Client: A leucine in one of my target's loops sits right against the binder's helix. The target is a putative auto-transporter adhesin head GIN domain-containing protein from Bacteroidota.

Target sequence: MNRIYVFILTFFLIFACSEDANDCFQTSGSIIQQAFEVTSFDKIVVNRDIELIVKEAPEYAVIVETGENLINDVKVEIKENQLILTDNNTCNYVRAYGITKIYVEAPNLTEIRTSSQYEIASDGTLNYDDLTLISEDFNVETEFTVGDFRFTVNSENLTVVSNNLSFFYIDGVVEDLFVGFYAGAGRFEGENLVAQNVNIFHRGSNDMTVNPQESLLGELRGIGNLISVNEPPVVDVERIYTGRLIFD

Starting binder: MNLPRSGILRKIFNAKKDGAESVAMAILARFKLDGYRIKSYKYFLIDDDDDDDDESKWLLLTEYEKRD

Predicted starting complex, target first:
Amino acid sequence: MNRIYVFILTFFLIFACSEDANDCFQTSGSIIQQAFEVTSFDKIVVNRDIELIVKEAPEYAVIVETGENLINDVKVEIKENQLILTDNNTCNYVRAYGITKIYVEAPNLTEIRTSSQYEIASDGTLNYDDLTLISEDFNVETEFTVGDFRFTVNSENLTVVSNNLSFFYIDGVVEDLFVGFYAGAGRFEGENLVAQNVNIFHRGSNDMTVNPQESLLGELRGIGNLISVNEPPVVDVERIYTGRLIFD
Amino acid sequence: MNLPRSGILRKIFNAKKDGAESVAMAILARFKLDGYRIKSYKYFLIDDDDDDDDESKWLLLTEYEKRD
């Protein structure tokens, strides 16, 4: 075999490894915070590897908290009034996951969609009149759409939609609540959410817990139970499969 | 029973092919209720039963960490 052939092959392998392998072994560095300049938005999409904290405030703010070696690959962008949060750090053999937190302040939001395995939480009460929380597994990285929502709300309308594994820990006050579990094993834990009118669509396999004051309507289409901590004057829940309405 | 604070959980389960996702999700939901965060998961067939009415054997792999 030709010695020149062996040397050329070895050189190519060394060159290729040095460019990609360094990113995989990069430590996160010291934790820093960086503010991002943003325009207005009324929707958020949070993608994998990001924990989101949302606070109602008169002005818009986005602060990324992550390692100094990671910050340049955390993307904050706005498209059509939608804040899109993306962690583009490619691979990791040595650093801990779950280090990136993003703090978002907004005067009003209408939609928050998760594609992250980490929690979305409110900092204080969100007084947004019409809010939709979405956890759906038709996103590009469905294996990461398993993160939970933990919110305190004071809203006119709250809508929760899931077909996955998200748990929704919601307290506060709403006029109208809709919870739609179209598949999956996610949970709704709303015993401390005082809701005047509750409507549910339950084809999931786990519990929905609600606190209706005037009406409880909807359909039980799977094996998951609907637990109501109060029996309101109007109850009309159709049981189509084995899941039960339970007054606790 | 004490799991490490983080790692990979391996679970073998039986399910029909069109029910495997539902069984996997039930296992994962219980694990979340036990105080763990799911960082990623996948499941795949490890022993195929040719009878459509019989259950096959599946492996669930779950990367996890204990919630603080």

Consultant: That is the target's L165. The binder's first helix lies across it and nearby F167, while the binder's second strand runs past the target's Y97, Y118, F144 and V146. All structures and outcomes here are computed from models of the interface, not measured.

Client: The first round changes the binder's M to V at position 25, A to Y at position 29 and I to S at position 38. Should I expect that to boost binding?

Consultant: No, expect a steep decline. In the parent sequence, meaning the best design so far, M25 rests on the target's N164, L165 and G184, A29 on its F167 and A185, and I38 on its V146. The variant cannot be placed reliably. Lost hydrophobic contact or crowding by tyrosine could be responsible, but no edit can be singled out.

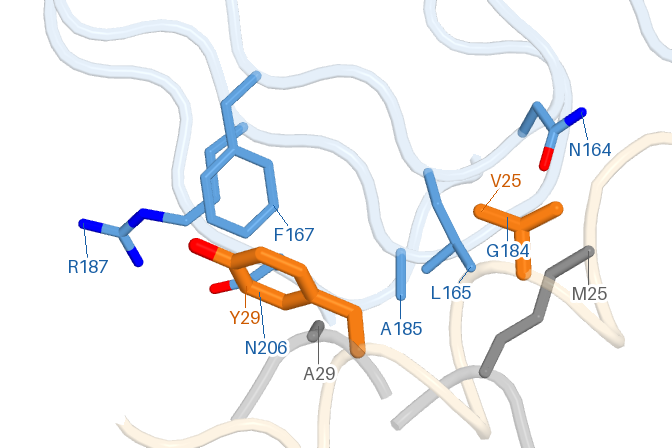
A to Y at position 29 and M to V at position 25, overlaid on the parent pose near target L165, F167 and A185, with old side chains gray, new ones orange and target residues blue. Each close-up shows one of several predicted models, with close polar atoms joined by dashes; the description keeps to bonds found in a majority of the models.

Client: Would the variant with A to D at position 26 be expected to bind less well?

Consultant: No, better binding is expected. This helix alanine only grazes the target's A185, whereas aspartate hydrogen-bonds to its S205, a plausible source of the gain. D26 joins the parent sequence.

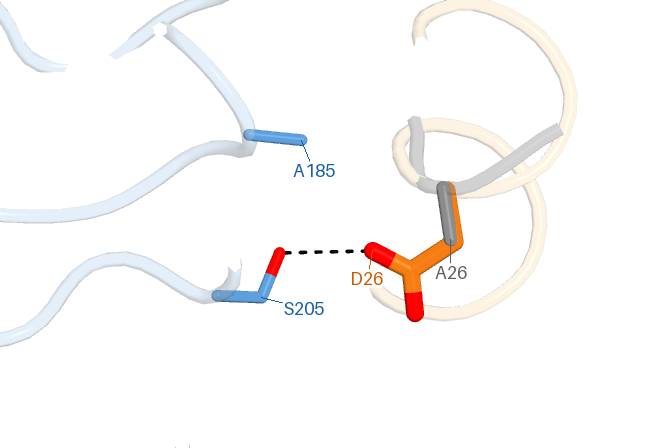
A to D at position 26, with target A185 and S205.

Client: Is the variant with S to Q at position 22 predicted to be worse at binding?

Consultant: No, it is predicted to be better. Serine, a helical turn from the binder's D26, makes no lasting contact. The longer glutamine lies against the target's G184 and hydrogen-bonds to that residue's backbone and to S205. Its extra reach probably helps, and Q22 is kept.

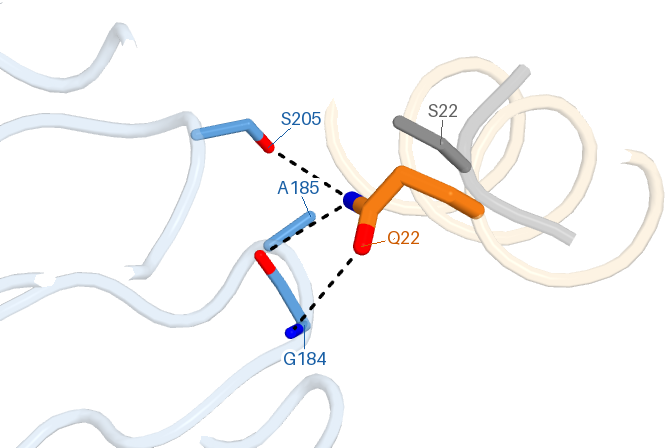
S to Q at position 22, with target G184, A185 and S205.

Client: In the predictions, would a variant with L to F at position 28, Y to F at position 41 and E to D at position 63 bind less well?

Consultant: Yes, less well as modelled. Position 28 still meets the target's L165, position 41 moves from its E143 and V146 to F144 and T145, and position 63 loses a faint contact with its Y97. The binder's Q22 also stops resting on target G184, and its K32 loses a hydrogen bond to the target's V146 backbone. Those indirect losses may matter, but the edits' effects cannot be separated.

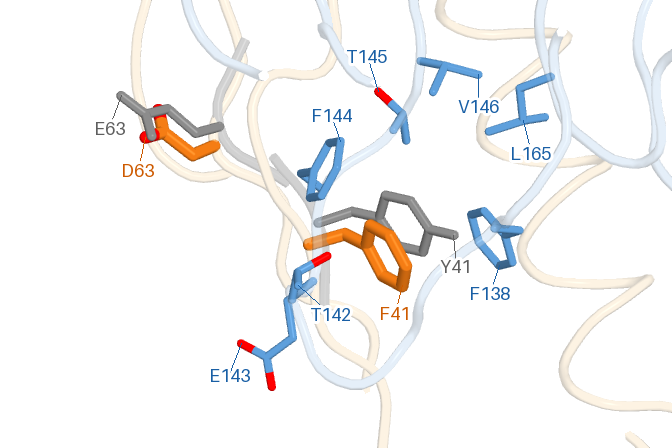
Y to F at position 41 and E to D at position 63, with target E143, F144, T145 and V146.

Client: Should I expect K to I at position 32 to boost binding?

Consultant: No, expect a large drop. From the helix, K32 forms a salt bridge with the target's D148, hydrogen-bonds to its backbone at V146 and L165, and lies against its F167. Isoleucine can make none of those polar bonds, which likely explains why no dependable pose emerges.

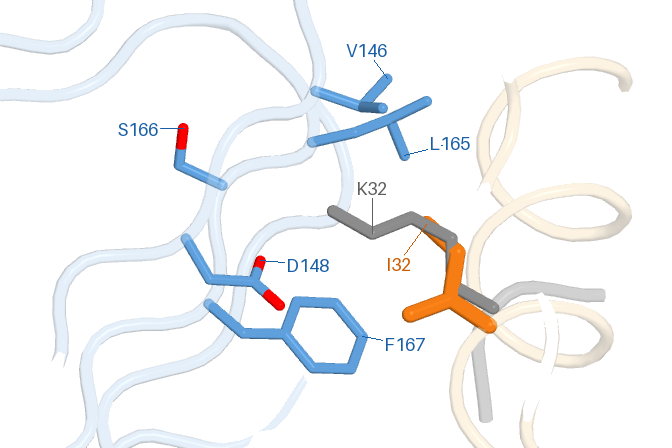
K to I at position 32, with target V146, D148, L165 and F167.

Client: Would A to S at position 24 be expected to weaken binding?

Consultant: No, comparable binding is expected. Neither side chain at this helix position stays in touch with the target. The binder's K39 and E63 pick up contacts with target Y118 and Y97, respectively, without evident benefit. The parent sequence stands.

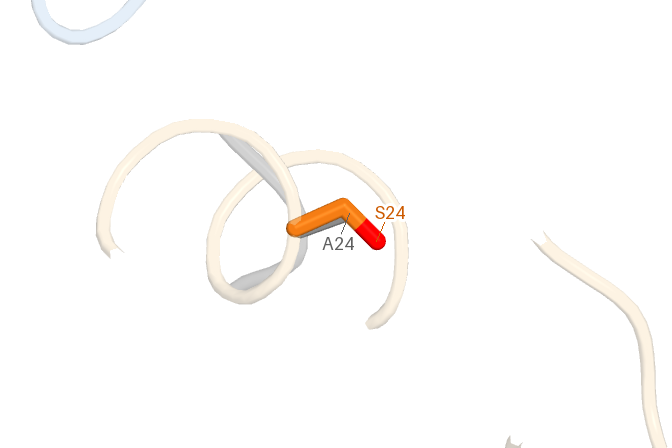
A to S at position 24, with no target residue close enough to draw.

Client: Is the variant with M to Q at position 25 modelled as worse at binding?

Consultant: Yes, it is predicted to be far worse, with no trustworthy placement. Glutamine is about as long as methionine, so I infer that its polar amide is the problem on the patch around the target's L165.

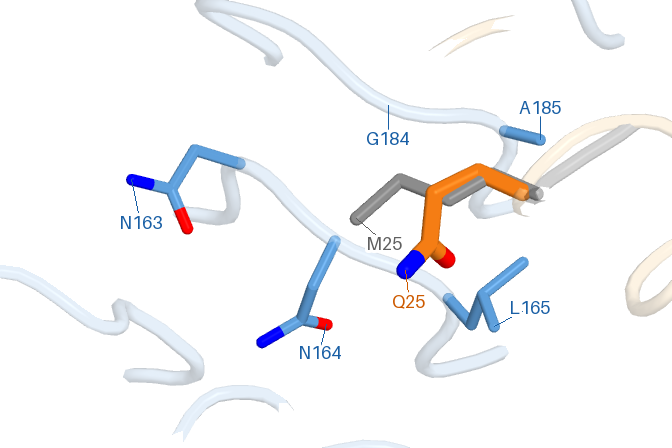
M to Q at position 25, overlaid on the parent pose near target N164, L165 and G184.

Client: Would K to V at position 39 lower the predicted binding?

Consultant: No, the variant is expected to bind about as well. Both side chains lean from the strand onto the target's Y97, suggesting that the charge is dispensable. The parent sequence keeps lysine.

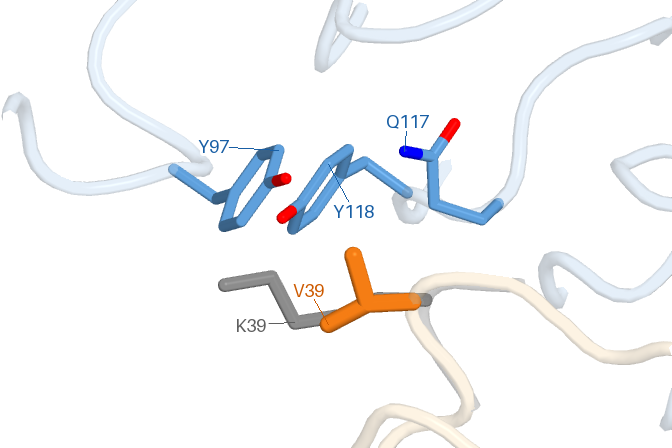
K to V at position 39, with target Y97, Q117 and Y118.

Client: The next round combines E to K at position 21, K to I at position 39 and Y to H at position 41. Should I expect a boost?

Consultant: Yes, a boost is predicted. On the helix, E21 sits near the target's similarly charged D137, and lysine turns that into a salt bridge. I39 keeps the contact with target Y97, adds Y118, and hydrogen-bonds through its own backbone to target Q117. H41 gives up target V146 but stays against E143 and hydrogen-bonds to its backbone. Any of these could contribute, and all three edits carry forward.

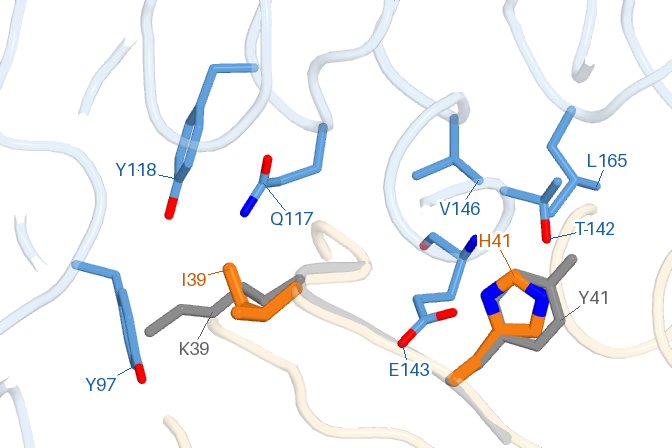
K to I at position 39 and Y to H at position 41, with target Y97, Q117, Y118 and E143.

Client: Would the variant with M to F at position 25 be expected to bind less well?

Consultant: No, similar binding is predicted. Phenylalanine covers the target's N164 and L165, as methionine does, and also reaches G184. The patch seems to accept either large hydrophobic side chain. M25 stays.

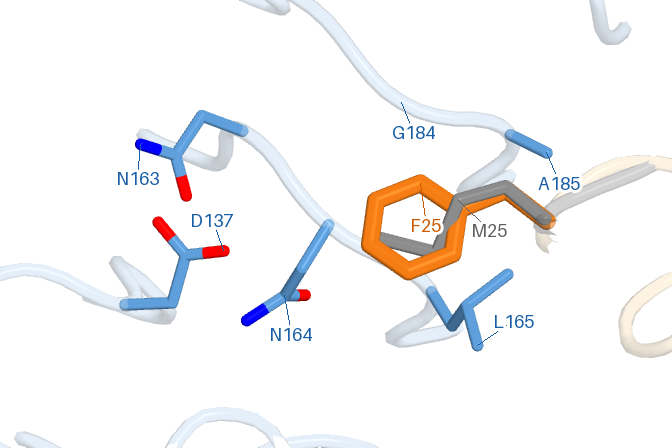
M to F at position 25, with target N164, L165 and G184.

Client: Is predicted binding worse with K to E at position 21, Q to R at position 22 and I to R at position 39?

Consultant: Yes, it is modelled as worse. E21 forfeits the salt bridge to target D137. R22 loses the bonds to target G184 and S205 and merely brushes I223. R39 holds target Y97 and Q117 but releases Y118, which now hydrogen-bonds to the binder's E65. The losses apparently outweigh that gain, though each edit's share is unknown.

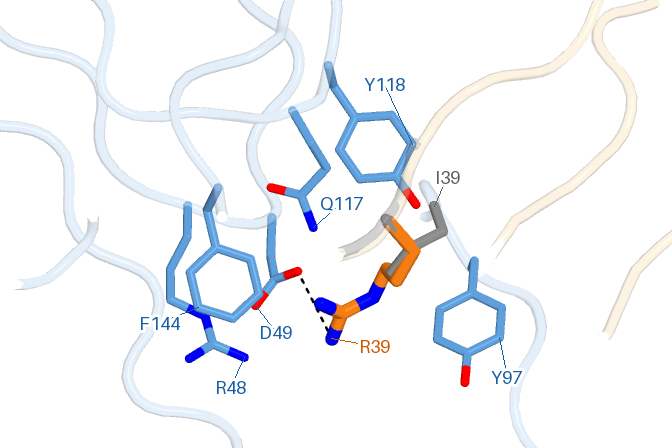
I to R at position 39, with the parent overlaid on the new pose near target Y97, Q117 and Y118.

Client: As modelled, would the variant with I to W at position 38 bind less well?

Consultant: Yes, much less well by prediction. The strand's isoleucine sits on target V146, while tryptophan contacts L165 instead. Contacts around target F144 rearrange, and the binder's K32 loses its hydrogen bond to the V146 backbone. The bulky ring probably disturbs a close fit.

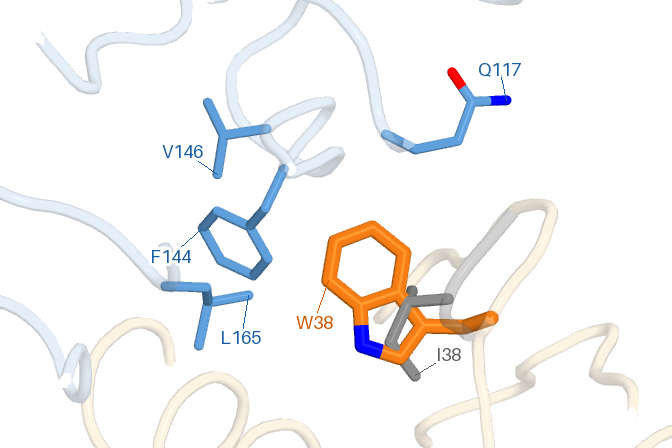
I to W at position 38, with target F144, V146 and L165.

Client: Should I expect D to T at position 26 to boost binding?

Consultant: No, expect a decline. Both residues hydrogen-bond to the target's S205, so the contacts do not explain the difference.

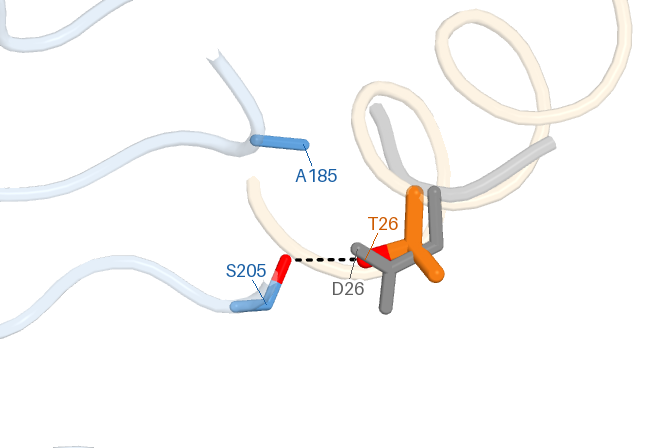
D to T at position 26, with target A185 and S205.

Client: Would D to A at position 26 be expected to weaken binding?

Consultant: Yes, the predicted binding is far weaker. The position loses its bond to target S205, the binder shifts, and its Q22 no longer rests on target G184. This suggests that aspartate helps hold the helix in place.

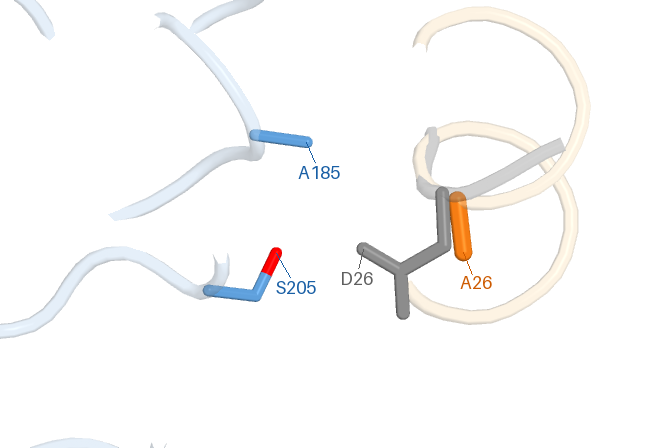
D to A at position 26, with target A185 and S205.

Client: Is the variant with E to N at position 65 predicted to be worse at binding?

Consultant: No, it is computed to be about equivalent, and the edit is not kept. On the third strand, glutamate skims the target's Y97 and Y118, and asparagine skims only Y97, so little seems to be at stake.

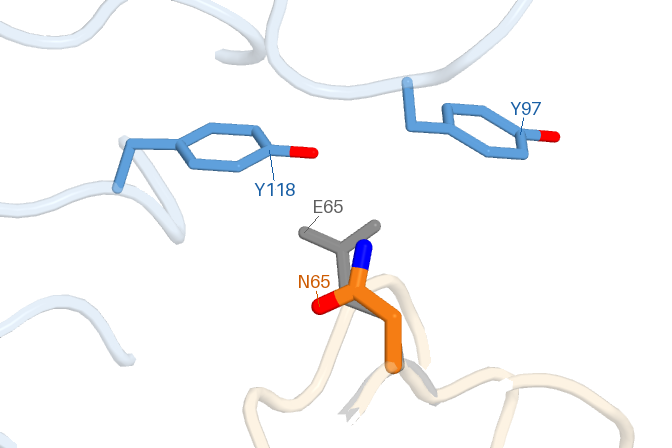
E to N at position 65, with target Y97 and Y118.

Client: Which design comes out best overall?

Consultant: The one carrying K21, Q22, D26, I39 and H41. It is predicted to bind far better than the start, with a confidently modelled interface.

Final binder: MNLPRSGILRKIFNAKKDGAKQVAMDILARFKLDGYRIISHKYFLIDDDDDDDDESKWLLLTEYEKRD

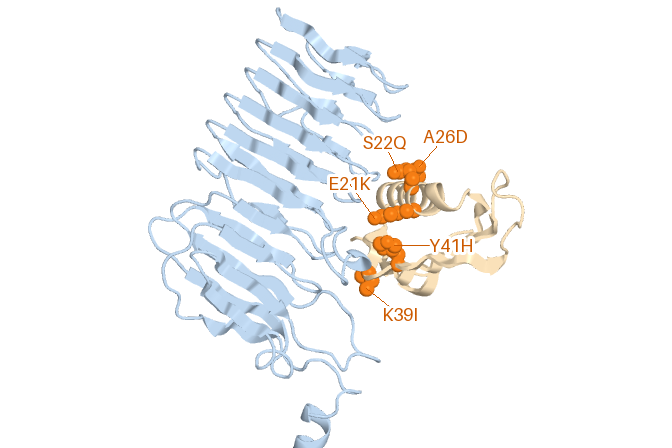
The final complex, with the target pale blue, the binder pale orange and side chains that differ from the start as orange spheres.

Client: So what does this target want from a binder?

Consultant: On the helix, the predictions favor lysine at 32 for the target's D148 and nearby backbone, and methionine or phenylalanine at 25 against its L165. They also favor glutamine at 22 and aspartate at 26 for hydrogen bonds around target G184 and S205. On the strand, they prefer isoleucine at 38 against target V146. The binder's K21, I39 and H41 are favored as a group, offering an opposite charge, hydrophobic contact and a hydrogen bond.

The predictions disfavor glutamine at 25, isoleucine at 32, tryptophan at 38, and alanine or threonine at 26. The edits tried at peripheral positions 24 and 65 make little predicted difference.